Client: The target is a lipocalin-like domain-containing protein from Flavobacteriaceae, with this sequence: MKYKYCFLLLFLILINCAKSNEPIVSNETLIVGKWELTEAYISAGGPQYWIDVENGHDIDFLENVTFSSSRFTECTTGTFSIIENKLLLKYNCQDFNSEYENEQGYITYDLEFYSDYFIVSPTSGPICIEGCSYKYQKK
The starting design is an 82-residue minibinder: MEVIVRDADGSYYRVAIDYDPEKGTVEARVVEKLDPDDDIDESKVVYLAGRFSEELQAKPASPNIVALLDPSGMYLGLVELQ

In silico complex, binder last:
Amino acid sequence: MKYKYCFLLLFLILINCAKSNEPIVSNETLIVGKWELTEAYISAGGPQYWIDVENGHDIDFLENVTFSSSRFTECTTGTFSIIENKLLLKYNCQDFNSEYENEQGYITYDLEFYSDYFIVSPTSGPICIEGCSYKYQKK
Amino acid sequence: MEVIVRDADGSYYRVAIDYDPEKGTVEARVVEKLDPDDDIDESKVVYLAGRFSEELQAKPASPNIVALLDPSGMYLGLVELQ
């Protein structure tokens, strides 16, 4: 009698169909669009929590790997790349220095990408001692 | 209330915070940039996690704590009110 292996195979197929809530592997195409900073994660030696950001800046990522952003009034444009779940920004205005850049001139983040929001955590410039993160929502 | 803050590029500022807990509103403004040679009590300085020029945002974080944000909405730090 060989029916017990048939039942085991069916059970394994059902297990393999389980959905996942993991971050999506991101690339320059998937992040294309308009995003708004909506939340900040605060960690400052006490309770840690997300707060709402009411007047967050915008970022618009374009298909030609350029972006525009209202974060800095001195420079609103640049180029971006995504490498192994890191977001790299390079602002392109002459003589602009935000003080957040690394030695190669990039502002860098660890990136967690989801379908309608992403979270970044700074990896260049002034870094929160206990960490901070920022959530951007799709506009 | 006033507090002295140090931003991420090492500049010191005096910041005025007006918190109305009954309305749940808070405002923060930079009063002045301080000279590094001033007699600054470092034990009372709030260290901020980012830079700003002369503008801030503020948001209530709890009945006695105010979150400071830069003009673009990036977190800078927390100030405990007395």
What is the site like?

Consultant: The target's strands supply hydrophobic side chains such as Ile42, Tyr49, Ile51 and Tyr134. Its loops add charged and polar residues, including Glu54, His57, Arg71 and Glu99, along with Pro126 and Cys128. The starting design has no reliable placement against it. Every structure and binding outcome here is computed, not measured.

Client: What does Ser72Gln do, in a binder loop?

Consultant: It is predicted to be tolerated, without benefit. Neither version docks convincingly, so the longer polar side chain has no definite partner. We keep the starting design.

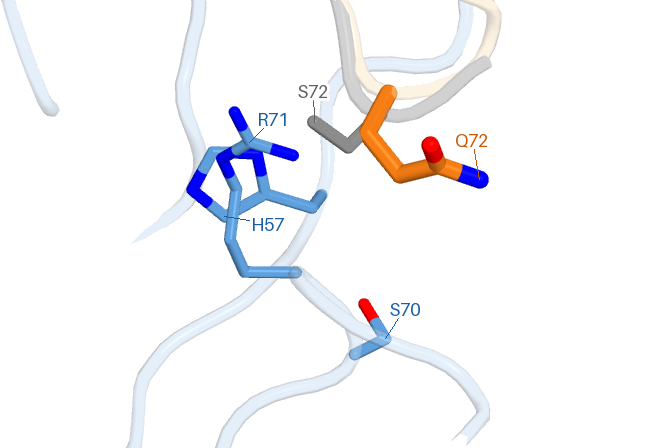
Ser72Gln near target His57, Ser70 and Arg71, with the old side chain gray, the new one orange and target residues blue. Here and below, any dashes link polar atoms that lie close in one sampled model; the text follows the consensus of the predictions, so the two can differ.

Client: And Leu69Ile, in the binder's fifth strand?

Consultant: The modelled interface is essentially unchanged. Moving the branch point of this hydrophobic side chain leaves the placement uncertain, and Leu69 stays.

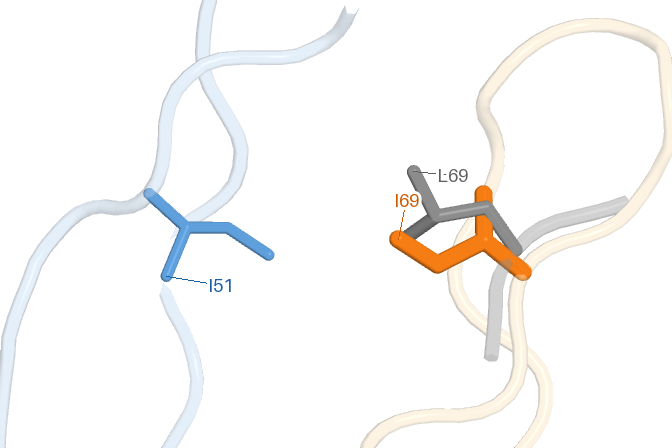
Leu69Ile beside target Ile51.

Client: What about Lys59Gln/Met74Glu?

Consultant: The pair is predicted to be damaging. It removes a positive charge from the binder's fourth strand and adds a negative one to a loop. With neither design reliably docked, contacts cannot explain the decline. Both are dropped.

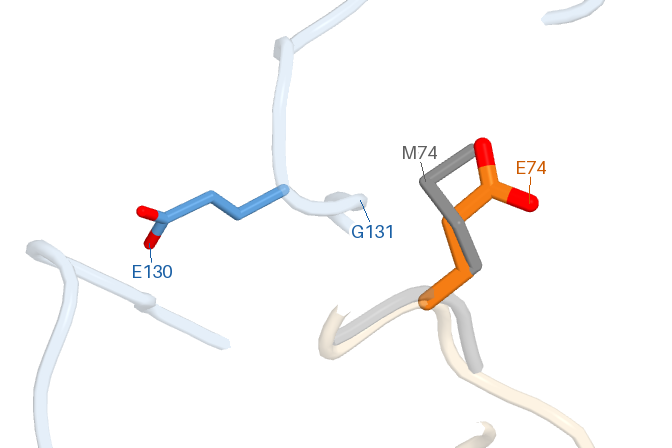
Met74Glu near target Glu130 and Gly131, with the old binder laid onto the new pose.

Client: How does the loop substitution Ala8Val fare?

Consultant: The modelled interface improves, and a credible pose appears. Binder Val8 rests against target Glu99 and Pro126. Its extra methyl groups plausibly provide a nonpolar foothold on the proline ring and the glutamate's carbon chain. This becomes the best design so far.

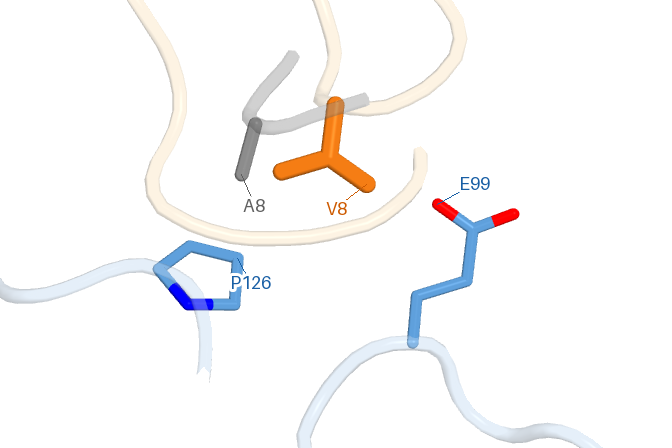
Ala8Val with target Glu99 and Pro126.

Client: What happens with Tyr19His, in the second strand?

Consultant: It is predicted to be advantageous, and we carry it forward. Neither side chain consistently touches the target, so the effect seems indirect. Elsewhere, binder Arg51 gains contact with target Phe72 and Tyr100, including a hydrogen bond to Tyr100 involving backbone. Binder Asp9 also loses its close approach to the like-charged target Glu99.

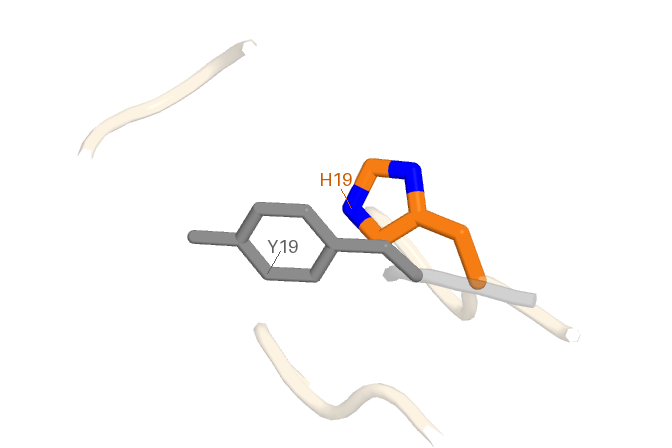
Tyr19His, with no target residue near enough to draw.

Client: And Gln57Arg/Ala61Val, both in the fourth strand?

Consultant: Together they improve the modelled interface, and both stay. Binder Gln57 only grazed target Glu54, whereas arginine hydrogen-bonds to the backbone of Glu54 and Asn55. Binder Val61 keeps alanine's contact with target Tyr49 and also reaches Ile51. Binder Lys59 gains a hydrogen bond to the target's Asp52 backbone, while binder Arg51 leaves target Ser98 and Glu99. Longer polar reach and fuller hydrophobic packing could each contribute.

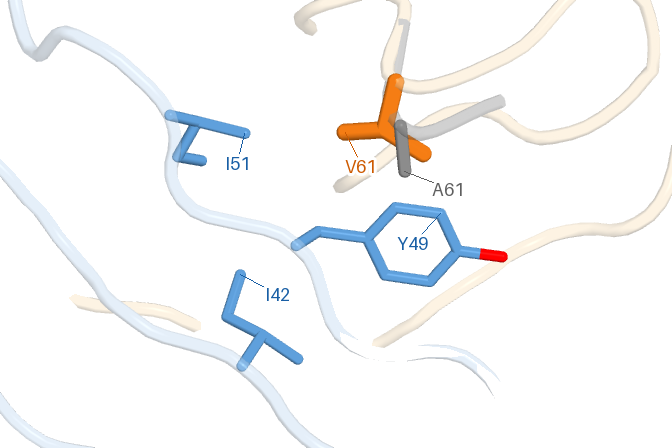
Ala61Val among target Ile42, Tyr49 and Ile51.

Client: What does Lys59Arg do?

Consultant: The modelled interface deteriorates sharply, so lysine stays. Arginine still touches target Ile51 and hydrogen-bonds to the Asp52 backbone, but loses lysine's packing against Asp52 and its salt bridge with Glu54. The broad guanidinium group may fit poorly here despite having the same charge, though the contacts hardly explain so large a drop.

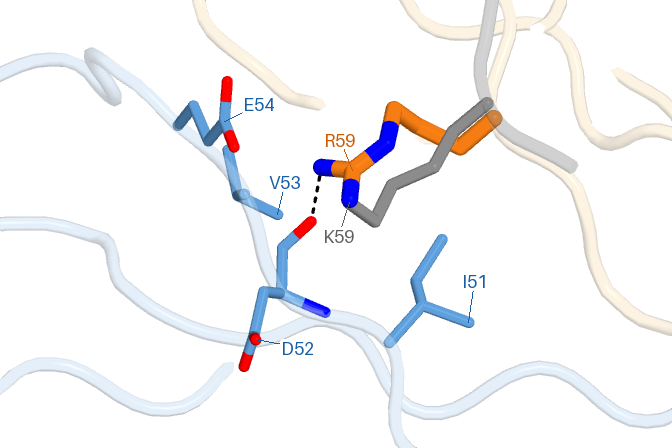
Lys59Arg with target Ile51, Asp52, Val53 and Glu54.

Client: How about Leu69Ala?

Consultant: That is predicted to be damaging, and we keep leucine. Neither residue has a lasting target contact, but other contacts shift. For example, binder Tyr75 trades target Cys128 for Ile51, and binder Lys59 leaves Ile51. Leucine's bulk may support the binder's own structure, which would also fit the earlier tolerance of isoleucine.

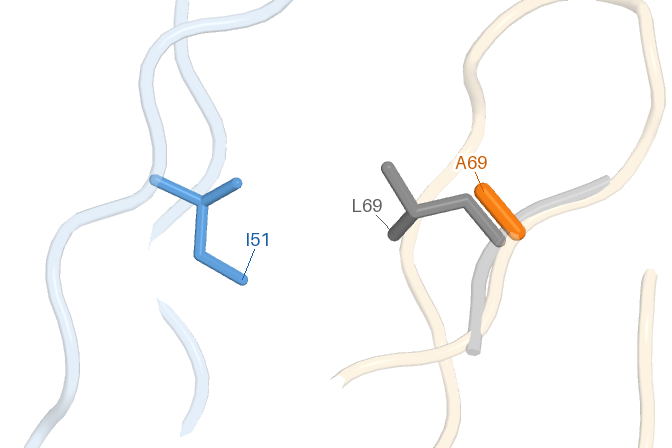
Leu69Ala beside target Ile51.

Client: And Ala49Asn, in a binder loop?

Consultant: The prediction stays about level. Asparagine lies against target Cys128 as alanine does, and its amide finds no hydrogen bond on the target. Binder Arg51 regains contact with target Glu99, to no evident benefit. Alanine remains.

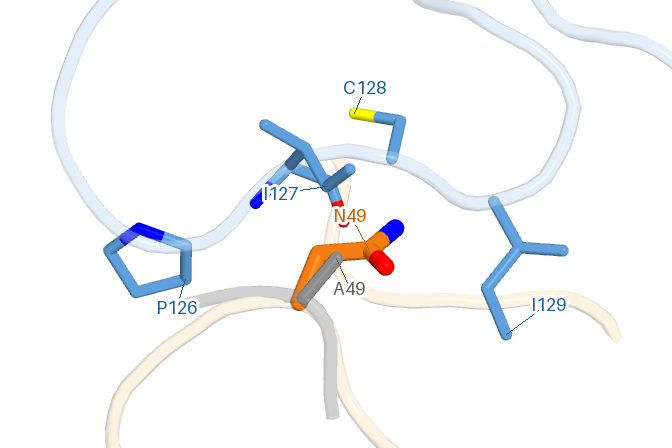
Ala49Asn with target Pro126, Ile127, Cys128 and Ile129.

Client: What comes of Asp7Leu/Lys59Phe/Val61Met/Leu78Asn?

Consultant: The modelled interface improves, making this the best design so far. Binder Met61 extends valine's contacts with target Tyr49 and Ile51 to Ile42, Ser43 and Ala44, and adds a hydrogen bond to Tyr49 involving backbone. Its long, flexible side chain seems suited to this largely nonpolar patch. In the sixth strand, Asn78 exchanges leucine's contacts with target Ile42 and Ala44 for a hydrogen bond to the Ser43 backbone.

Binder Phe59 retains only target Ile51, so lysine's salt bridge is dispensable in this setting. Position 7 has no regular target contact before or after. Binder Arg51 also moves from target Phe72 and Tyr100 to Ser98. No single substitution can take the credit.

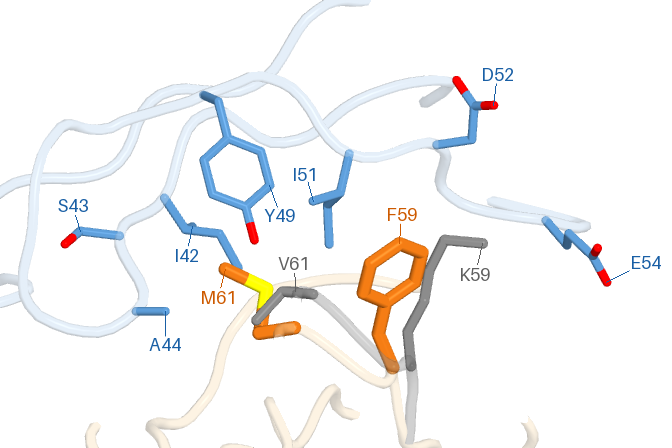
Val61Met and Lys59Phe with target Ile42, Ser43, Ala44, Tyr49, Ile51, Asp52 and Glu54.

Client: What about Asn78Asp?

Consultant: The modelled interface deteriorates, so asparagine stays. Aspartate only brushes target Ser43 and Ala44, and the backbone hydrogen bond disappears. Asparagine's amide can donate a hydrogen bond and a carboxylate cannot, which probably separates these similar shapes.

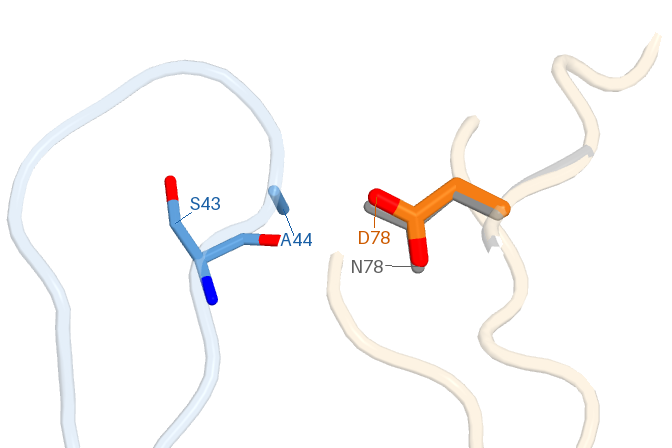
Asn78Asp near target Ser43 and Ala44.

Client: And Tyr75Arg, in a binder loop?

Consultant: It is predicted to be severely damaging and is discarded. Tyrosine nestles against target Ile42, Cys128 and Tyr134, with a hydrogen bond to Tyr134 involving backbone. With arginine, the binder has no dependable pose. A charge is likely unwelcome among these hydrophobic neighbours.

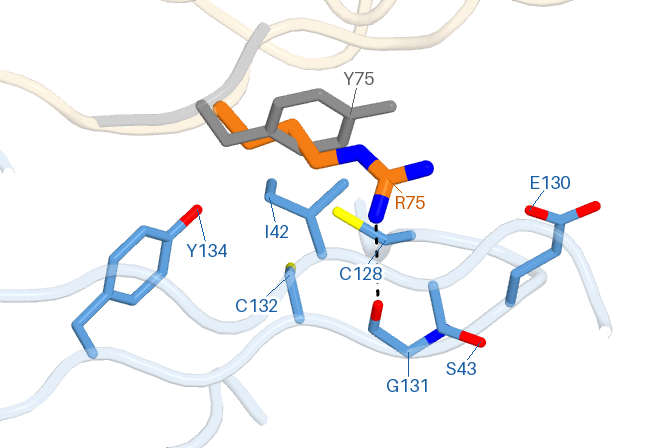
Tyr75Arg with target residues including Ile42, Cys128, Cys132 and Tyr134.

Client: How does Ile65Thr/Tyr75Val compare?

Consultant: The modelled interface deteriorates, and neither is kept. Binder Val75 preserves tyrosine's contacts and adds target Cys132, consistent with a nonpolar preference there. But Thr65, in the fifth strand, loses isoleucine's contact with target Ala44. Binder Met61 also loses target Ser43, Ile51 and the Tyr49 hydrogen bond. Either substitution could be loosening that patch.

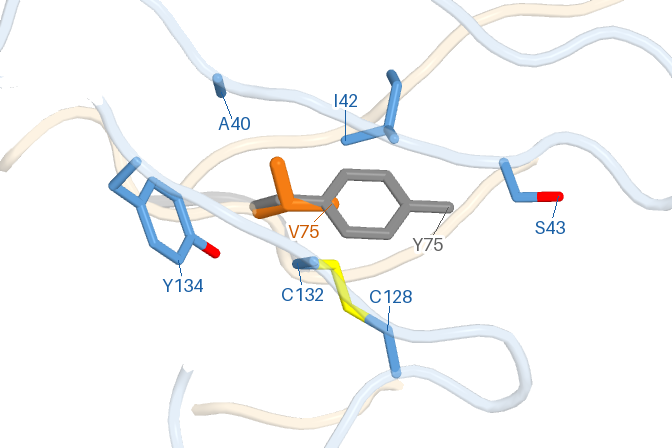
Tyr75Val with target residues including Ile42, Cys128, Cys132 and Tyr134.

Client: What about Arg51Phe/Asp70Phe/Ser72Trp/Tyr75Val?

Consultant: Heavy damage is predicted, and the binder can no longer be placed reliably. Binder Arg51 had a salt bridge with target Glu74, which phenylalanine cannot make. Binder Ser72 hydrogen-bonded with target His57 and touched Arg71, where tryptophan may be too bulky. Binder Asp70 only skimmed target Tyr100. Valine at 75 allowed docking before, so it is unlikely to be the sole cause. All four are dropped.

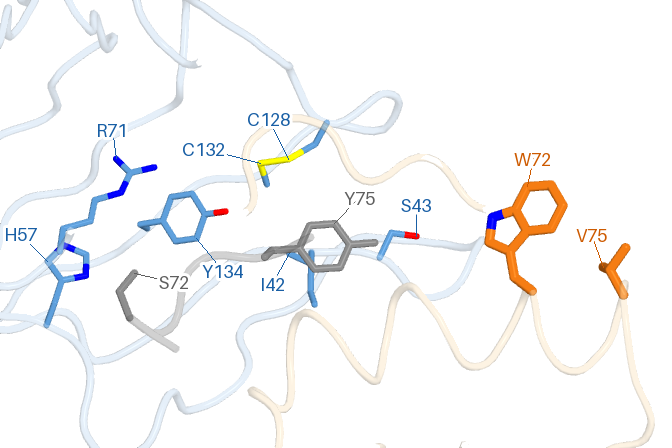
Ser72Trp and Tyr75Val laid onto the earlier design's pose, near target residues including Ile42, His57, Arg71 and Tyr134.

Client: And Ala49Leu/Arg51Lys/Tyr75Lys/Asn78Lys?

Consultant: The modelled interface deteriorates drastically, leaving no trustworthy pose, so we keep none. Binder Ala49 was only lightly touching target Tyr100 and Pro126. The lysines replace the binder's partners for target Glu74, the hydrophobic patch around Tyr134, and the Ser43 backbone. Given the arginine result, a charge at 75 is a reasonable suspect, but this variant does not isolate it.

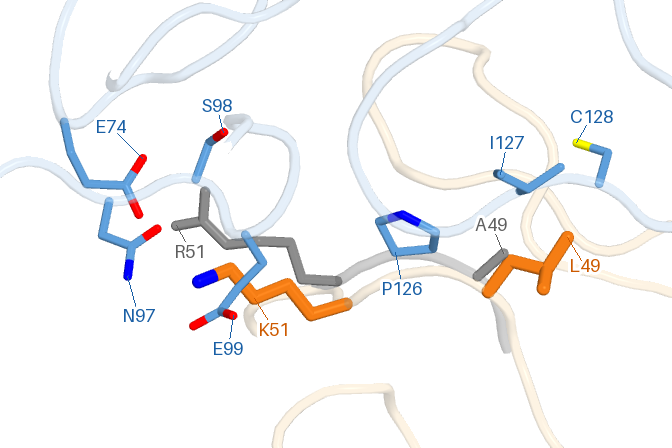
Arg51Lys and Ala49Leu with target residues including Glu74, Ser98, Glu99 and Pro126.

Client: What does Gly73Ile do?

Consultant: It is predicted to be highly damaging, and the docking becomes uncertain. This binder loop glycine lies just within reach of target Leu37, Val53 and Tyr134. Although they are hydrophobic, there may be no room for isoleucine, or the loop may need backbone angles that favor glycine. Gly73 stays.

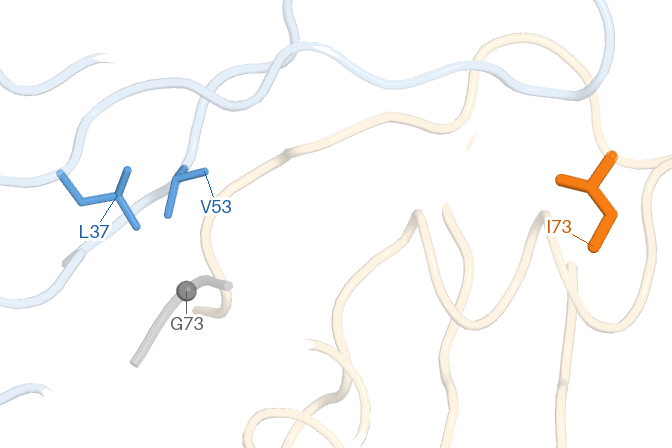
Gly73Ile laid onto the earlier design's pose, near target Leu37 and Val53.

Client: How about Asp9Glu/Ala49Gln?

Consultant: The pair is predicted to be tolerated, with no clear gain, and is not adopted. Binder Glu9 touches target Glu99 as aspartate did. Binder Gln49 replaces alanine's faint contacts with packing against target Cys128 and a hydrogen bond to the Ile129 backbone. That bond may only repay the cost of shedding water and fixing a flexible side chain.

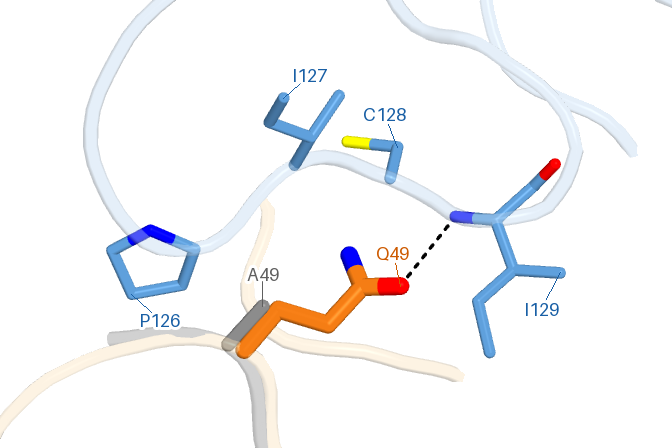
Ala49Gln with target Pro126, Ile127, Cys128 and Ile129.

Client: And Ser72Glu?

Consultant: The modelled interface deteriorates, so serine remains. Glutamate keeps the hydrogen bonds with target His57 and the packing against His57 and Arg71. It even forms a salt bridge with Arg71, as does binder Asp70. The contacts do not explain the decline, though partly burying a charge next to another acid could be costly.

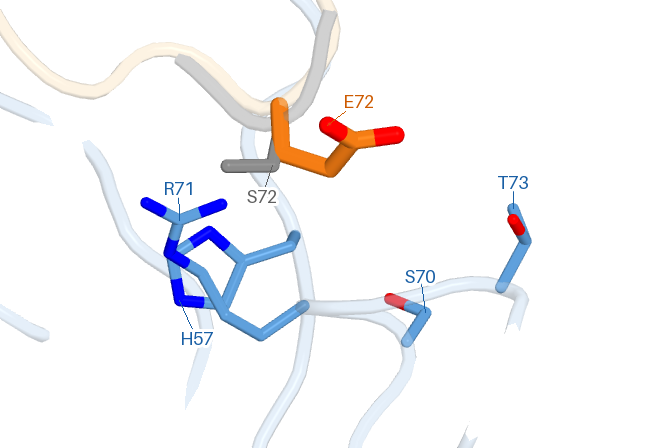
Ser72Glu with target His57, Ser70, Arg71 and Thr73.

Client: What happens with Met61Ile/Ala67Leu?

Consultant: These are predicted to be damaging and are left out. Binder Leu67, in the fifth strand, contacts target Ile42 and Ile51, where alanine merely grazed Ile42. But binder Ile61 retains only packing against target Tyr49. Binder Ile65 also loses target Ala44, Tyr75 loses its packing against Tyr134, and Asn78 loses its Ser43 bond. Isoleucine may lack the reach, or leucine may wedge the surfaces apart.

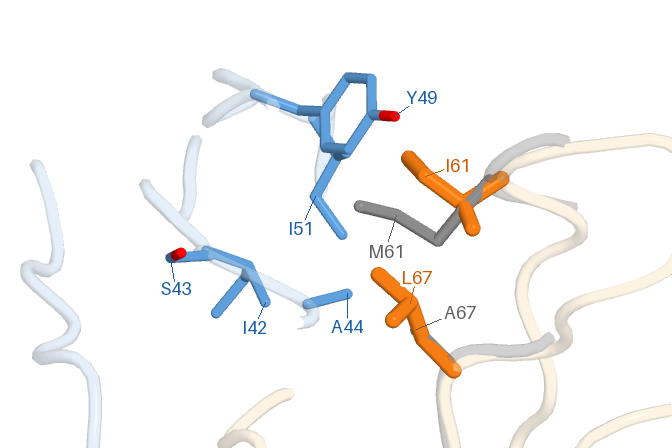
Met61Ile and Ala67Leu with target Ile42, Ser43, Ala44, Tyr49 and Ile51.

Client: Which design is best overall?

Consultant: The one carrying Asp7Leu/Ala8Val/Tyr19His/Gln57Arg/Lys59Phe/Ala61Met/Leu78Asn relative to the start. Its predicted interface is confident and far better than the original's. Its sequence is: MEVIVRLVDGSYYRVAIDHDPEKGTVEARVVEKLDPDDDIDESKVVYLAGRFSEELRAFPMSPNIVALLDPSGMYLGNVELQ

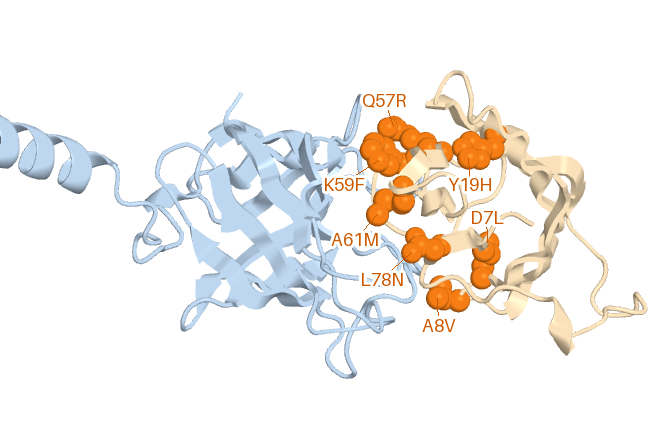
The final complex, with the target pale blue, the binder pale orange and side chains that differ from the start as orange spheres.

Client: So what does this target want from a binder?

Consultant: The predictions favor nonpolar coverage of the target's strands and adjoining loops. Binder Met61 spans target Ile42, Ala44, Tyr49 and Ile51, flanked by Phe59 and Ile65, while binder Tyr75 meets target Ile42, Cys128 and Tyr134. Binder Met74 lies against target His57, Arg71 and Tyr134, and a small branched side chain at 8 suits target Pro126 and Glu99.

Around these, the favored design has well-placed polar groups: binder Arg57 reaching the target's Glu54 and Asn55 backbone, Asn78 donating to the Ser43 backbone, and Arg51 pairing with target Glu74. Several of these residues arrived together or were never varied alone, so their individual worth is uncertain.

The predictions also favor keeping binder Ser72 and Gly73 small, with bulk at 69 and histidine at 19, although those last two make no consistent target contact. They argue against arginine at 59, a positive charge at 75 and acids at 72 or 78. They also warn against trusting an added hydrogen bond or salt bridge by itself to strengthen the modelled interface.